Changing a minibinder against an Aquimarina lipocalin

The binder covers a surface of strands and loops on a lipocalin family protein from Aquimarina, where hydrophobic side chains lie among many acidic ones.

Target sequence: MKKLNLLILVFATIFIACNKDDDASNEETSSNKELIVGKWDVTSIIVDGITLDADDCELNSTIHIKEDGTYEEQIYGGFVGSCMPDDLDKGTWELSENILTLTLDELGNAIRLTFNHTILELTETTLKYEFEDEDILDDGTVDPFKEVWTFTRMK

Starting binder, 87 residues: SLERYLEIKAELEEEARALALELVGSPNAVVEKFKFKDRKGTYDVVATLSDEDEDATTYRAFEFVFPKDEPGYGSRELLDPVIIPKQ

This is the structural model for those sequences.
């Protein structure tokens, strides 16, 4: 493997050829703020690589990302054939680069929980993001898992 | 059935109430709110509590994870306590 100084030199010539791409990243983030605003229906959920069944109640869920910086999310649960909405989640959102941050403020006036989502795809019709969470087993073991949610824009 | 789902929710919220009050161990503690989540393989209940003394009100939140297919639960405190001094 070459010395670090040689790698830096090669990297510098690549920078000269591609310096405009960094500015496009900032413009793309601003465009993404405009794209993410809207109402979105969940169309697919993957939990640790396993796609939830098409009749899973969570697939009825929606998120409304509003231009004023607030959001509302309606999650569904229950038994197949008898899906029930959970309490409506409300809070604020921020988008920085490809990270959508939702801050839930329904747990009491003084308590707020923040959830980060990595955007994998955002177009006029599709929002796809991933996030990590944890199960806690009765012996205290922490069991991390990853979810990927795909949404289609509501008309 | 919808009735059975609502029974599960009520039972687990009441169990979460008892567990959260035991964890805080204060006679002044009150469960303020539940957030119930029907997840893959578990029901998750977040209980938010207030604990008031002469100097401040302290807010705490606990998550209880109840497996659907076995007895028992896991728990954790979600945030550092939020202390609001009295005026």
């Amino acid at each position: 493997m070459k010395k670090l100084n040689l790698l830096i030199l090669v990297f510098a010539t690549i920078f000269i050829a591609c310096n405009k791409d960094d500015d496009a990243s900032n413009e793309e983030t601003s465009s993404n703020k405009e794209l993410i605003v809207g109402k979105w229906d969940v169309t697919s959920i993957i939990v640790d690589g396993i796609t939830l069944d098409a009749d899973d109640c969570e697939l009825n869920s929606t998120i409304h990302i509003k231009e004023d910086g607030t959001y509302e999310e309606q999650i569904y649960g229950g038994f197949v054939g008898s899906c029930m909405p959970d309490d409506l989640d409300k809070g604020t959102w921020e988008l920085s680069e490809n990270i959508l941050t939702l801050t839930l403020d329904e747990l009491g006036n003084a308590i707020r929980l923040t959830f980060n989502h990595t955007i994998l795809e955002l177009t006029e019709t599709t929002l796809k993001y991933e996030f990590e969470d944890e199960d806690i087993l009765d012996d205290g073991t922490v069991d991390p898992f990853k979810e990927v949610w795909t949404f289609t824009r509501m008309k | 059935s919808l009735e059975r789902y609502l029974e599960i929710k009520a039972e687990l919220e009441e169990e979460a109430r008892a567990l959260a009050l035991e964890l805080v161990g204060s006679p002044n503690a009150v469960v303020e709110k539940f957030k119930f989540k029907d997840r893959k393989g578990t029901y998750d209940v977040v209980a938010t509590l207030s604990d008031e003394d002469e100097d401040a009100t302290t807010y705490r939140a606990f998550e209880f994870v109840f497996p659907k297919d076995e007895p028992g639960y896991g728990s954790r405190e979600l945030l550092d306590p939020v202390i609001i001094p009295k005026q």

All structures and outcomes here come from comparing computed models, and none is measured. Each step makes changes to the baseline, the best design so far.

Q: Binder Lys40, in a loop, rests on target Leu52, and Gly74, in strand 4, grazes target Ile136, Leu137 and Asp138. If I introduce Lys40Ile and Gly74Lys, does predicted binding go down?

A: No, it holds steady, and the baseline stays. Ile40 keeps the same partner, while Lys74 forms a salt bridge with target Asp143. The binder shifts and helix 1 loses contacts with target Phe79 and Met84, perhaps cancelling the gain.

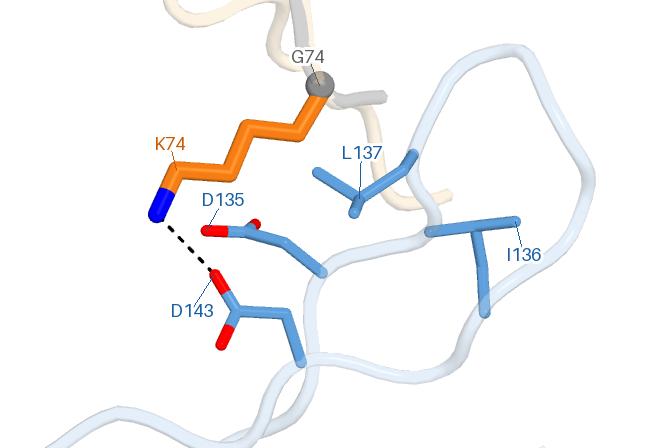
Gly74Lys, with the old side chain gray and overlaid on the new pose, the new one orange, and target Asp135, Ile136, Leu137 and Asp143 blue. Only one of the repeated predictions is pictured each time, with dashes for its possible hydrogen bonds; a bond that most other predictions lack is treated as absent in the text.

Q: Binder Ser1 brushes target Phe79 and Ser82, and Glu63, in strand 3, brushes target Ile136. Would Ser1Ala with Glu63Ile likely compromise the binder's hold?

A: Yes, the predicted hold is far worse, and neither is kept. The variant cannot be placed reliably on the target, so no contacts explain the loss.

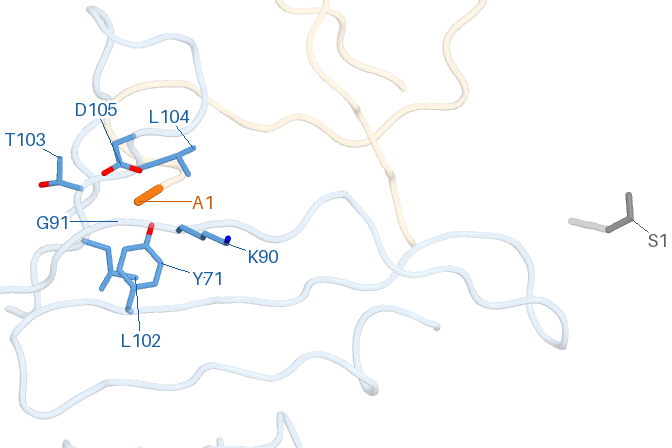
Ser1Ala, overlaid on the earlier pose, with target residues including Tyr71, Lys90 and Leu104.

Q: Binder Leu2, in helix 1, lies against target Met84. Arg39, in strand 1, pairs with target Asp133 and Glu147 and touches Phe145. With Leu2Ile and Arg39Lys, how would the binder fare?

A: Likely better, and both enter the baseline. Ile2 touches target Ser82 as well as Met84, while Lys39 bridges to target Glu58 and Glu147. Either the branched side chain or the new charge pairing could be responsible.

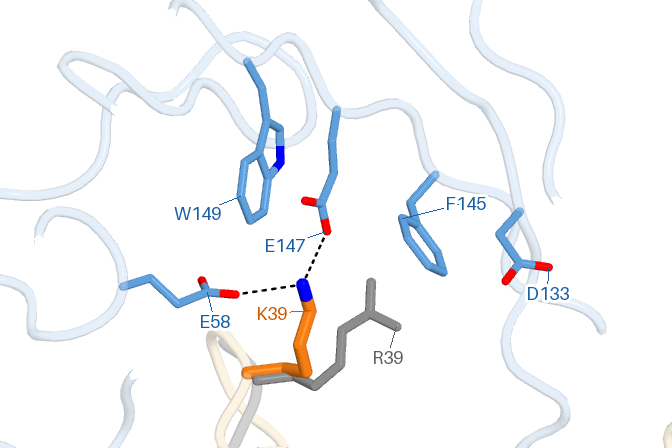
Arg39Lys with target Glu58, Asp133, Phe145 and Glu147.

Q: Binder Tyr59, in strand 3, covers target Leu107, Ala110 and Ile111. Leu79, in strand 4, meets target Ile111 and Leu113. Is the Tyr59Ser, Leu79Arg variant predicted to outperform the baseline?

A: No, it falls far short and is dropped. Ser59 only skims target Ala110. Arg79 hydrogen-bonds to that residue's backbone but loses target Leu113. A small polar group and a charge probably suit this hydrophobic patch poorly.

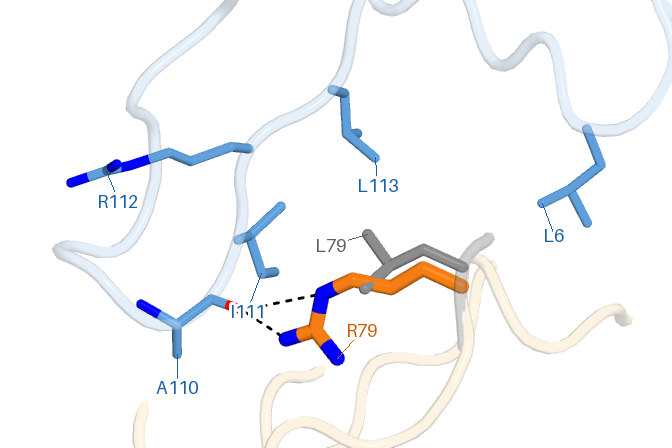
Leu79Arg with target Ala110, Ile111, Arg112 and Leu113.

Q: Binder Lys37, in strand 1, pairs with target Asp89, and Tyr43, in strand 2, grazes target Phe79. If Lys37Arg and Tyr43His went in, would the complex be more or less stable?

A: Less stable, by prediction, so neither stays. His43 has no lasting contact. Arg37 pairs with target Glu58 and Glu147 while binder Lys39 loses its bridge to Glu58, suggesting that the two positive side chains compete.

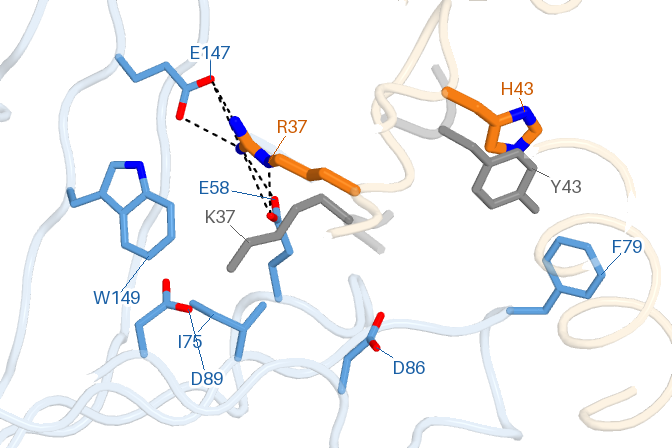
Lys37Arg and Tyr43His with target Glu58, Phe79, Asp89 and Glu147.

Q: Binder Ile2 sits on target Ser82 and Met84, and Ser75, in strand 4, just reaches target Ile136. If I introduce Ile2Leu and Ser75Tyr, does predicted binding go down?

A: Yes, it drops, and the baseline stands. Leu2 loses target Ser82, and Tyr75 adds bulk without closer contact. Isoleucine may fit position 2 better, although the effects are not separated.

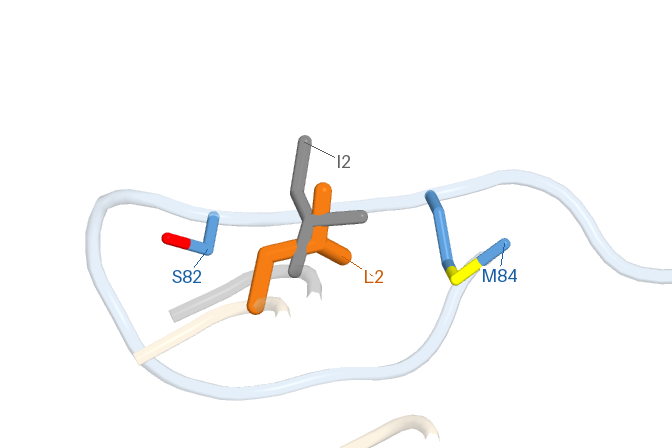
Ile2Leu with target Ser82 and Met84.

Q: Binder Tyr5, in helix 1, lies across target Gly77, Gly78, Phe79 and Met84, while Leu79 meets target Ile111 and Leu113. Would Tyr5Gln with Leu79Val likely compromise the hold?

A: Yes, the predicted loss is large, and both are discarded. The binder shifts, with Gln5 retaining only target Phe79 and Val79 only target Ile111. The smaller side chains probably cannot span these patches.

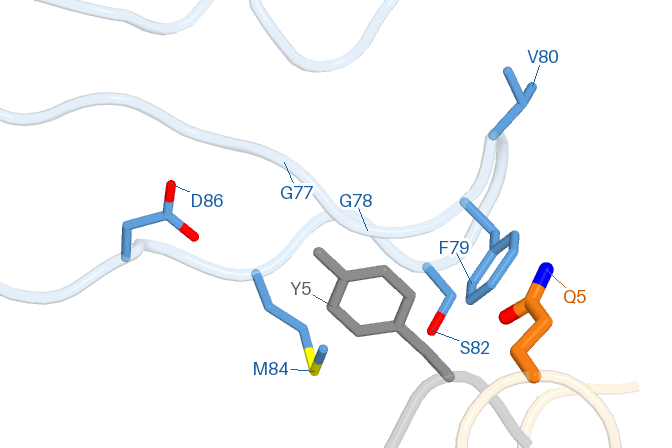
Tyr5Gln with target Gly77, Gly78, Phe79 and Met84.

Q: Binder Thr48, in strand 2, touches target Leu107 and Ile111, and Val65, in strand 3, touches target Asp135. Were the binder to carry Thr48Phe and Val65Ile, how would it fare?

A: Likely better, and both are carried forward. Phe48 adds target Glu106 and Leu113 to its contacts, while Ile65 keeps the same partner. The ring plausibly fills the hydrophobic patch more fully, though it is not tested alone.

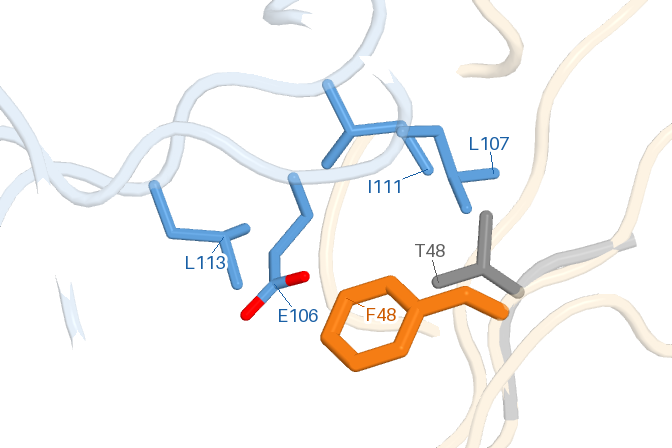
Thr48Phe with target Glu106, Leu107, Ile111 and Leu113.

Q: Binder Phe34, in strand 1, skims target Asp87, and Ile84, in strand 5, has no regular partner. Does the Phe34Tyr, Ile84Val variant outperform the baseline in predicted binding?

A: No, it is on par and is not adopted. Neither new residue engages the target more than its predecessor, so these conservative changes probably lie too far out to matter.

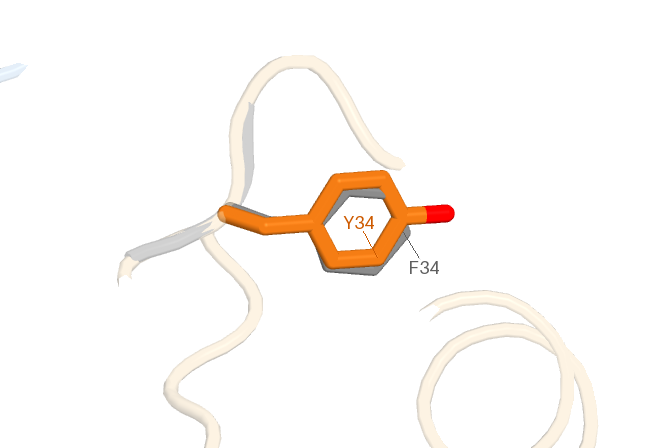
Phe34Tyr, with no target residue near enough to draw.

Q: Binder Lys39 now forms a salt bridge with target Asp135, which Ile65 also touches. With Lys39His and Ile65Asn, would the complex be more or less stable?

A: About equally stable in the model, so the baseline remains. His39 meets target Phe145 and hydrogen-bonds to Glu147. Asn65 hydrogen-bonds to target Asp135 and the Ile136 backbone. These bonds may make up for the lost salt bridge.

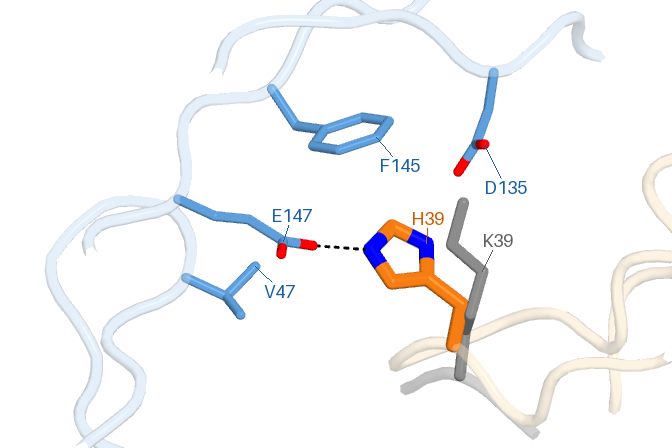
Lys39His with target Val47, Asp135, Phe145 and Glu147.

Q: Binder Phe36, in strand 1, brushes target Asp86 and Asp87, and Glu77, in strand 4, rests against target Lys2. If I introduce Phe36Leu and Glu77Gln, does predicted binding go down?

A: Yes, it drops, and neither is kept. Leu36 makes the same faint contacts, but Gln77 loses target Lys2. Removing a negative charge near that lysine may hurt, or the lost ring may help support the binder's fold.

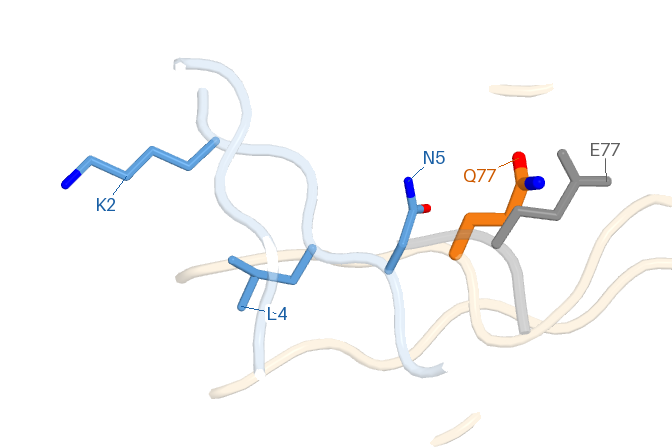
Glu77Gln with target Lys2, Leu4 and Asn5.

Q: Binder Ser1 lightly contacts target Phe79 and Ser82, as Ser75 does target Ile136. Would Ser1Asn with Ser75Arg likely compromise the hold?

A: Yes, it is expected to weaken, so both are dropped. Asn1 stays marginal, and Arg75 forms a backbone hydrogen bond with target Ile136. Salt bridges rearrange elsewhere, but the contacts offer no clear explanation.

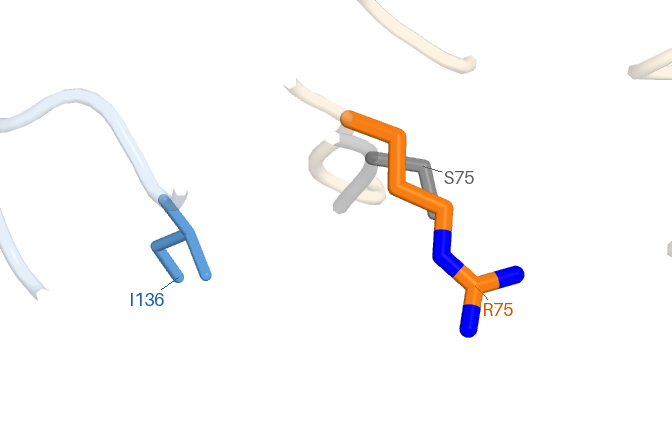
Ser75Arg with target Ile136.

Q: Binder Tyr5 covers target Gly77, Gly78, Phe79 and Met84, and now hydrogen-bonds to Asp86. Binder Tyr43 grazes target Phe79. How would a binder carrying Tyr5Lys and Tyr43Asp fare?

A: Likely worse, leaving the baseline in place. The binder shifts, Lys5 retains only target Phe79, and Asp43 finds no consistent partner. A flexible chain seems a poor substitute for a flat ring over glycines.

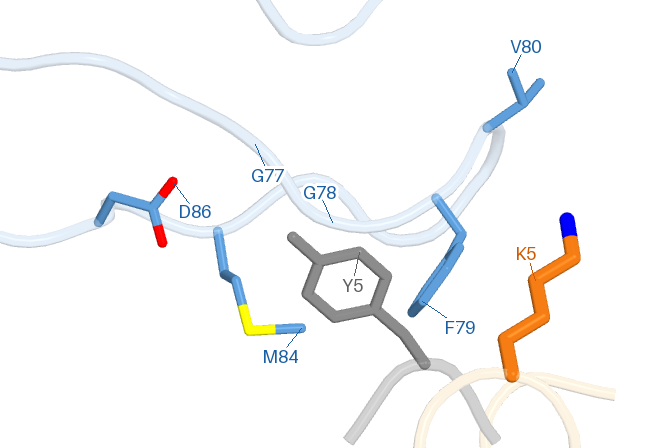
Tyr5Lys with target Gly77, Gly78, Phe79, Met84 and Asp86.

Q: Binder Tyr5 covers that same loop, and Leu79 spans target Ile111 and Leu113. Is the Tyr5Thr, Leu79Phe variant predicted to outperform the baseline?

A: No, it does far worse and is discarded. Its placement is too uncertain to read contacts. Threonine may cover too little of the loop, and phenylalanine may crowd the space that leucine fits.

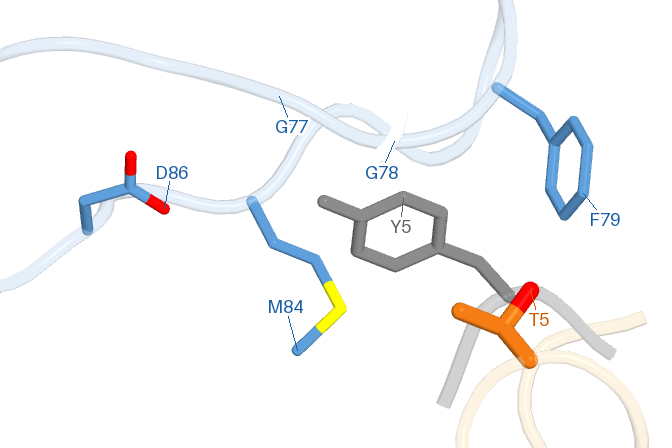
Tyr5Thr with target Gly77, Gly78, Phe79, Met84 and Asp86.

Q: Binder Lys37 now pairs with target Glu58, and Val46, in strand 2, has no lasting target contact. If Lys37Tyr and Val46Met went in, would the complex be more or less stable?

A: More stable, by prediction, and both are kept. Tyr37 lies against target Ile75 and hydrogen-bonds to Asp89, while Met46 just reaches target Leu113 and Phe115. A ring tipped with a hydroxyl may suit this mixed surface, though methionine could also contribute.

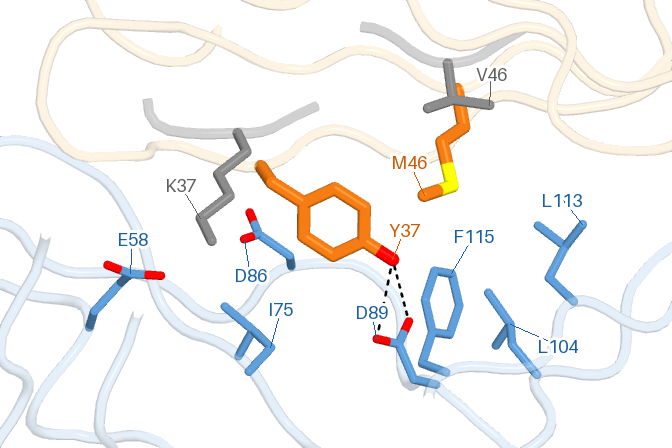
Lys37Tyr and Val46Met with target Glu58, Ile75, Asp89, Leu113 and Phe115.

The best design carries Leu2Ile, Lys37Tyr, Arg39Lys, Val46Met, Thr48Phe and Val65Ile. Its interface is modelled with confidence, and its predicted binding is far better than that of the start.

Final sequence: SIERYLEIKAELEEEARALALELVGSPNAVVEKFKFYDKKGTYDVMAFLSDEDEDATTYRAFEFIFPKDEPGYGSRELLDPVIIPKQ

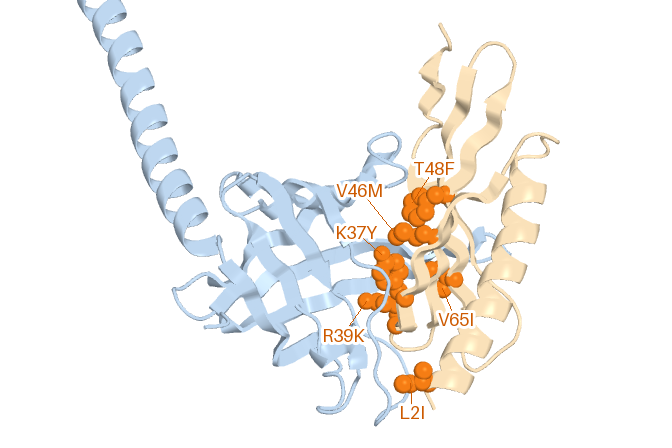
The final complex, with the target pale blue, the binder pale orange and side chains that differ from the start as orange spheres.

The predictions favor covering two hydrophobic areas. Binder Tyr5, supported by Ile2, Leu6 and Ile8, lies on the target loop around Phe79 and Met84. Binder Phe48, Tyr59 and Leu79 supply rings and an aliphatic chain to target Leu107, Ile111 and Leu113. For the target's acids, the models favor positive or hydrogen-bonding partners: binder Lys33, Lys35, Tyr37, Lys39 and Arg76, with histidine at 39 tolerated alongside asparagine at 65.

They argue against replacing binder Tyr5 or Leu79 and, more tentatively, against losing Tyr43 or Tyr59, enlarging Ser75, or placing arginine at 37 near Lys39. Because the changes come in pairs, each preference for a single position remains an inference.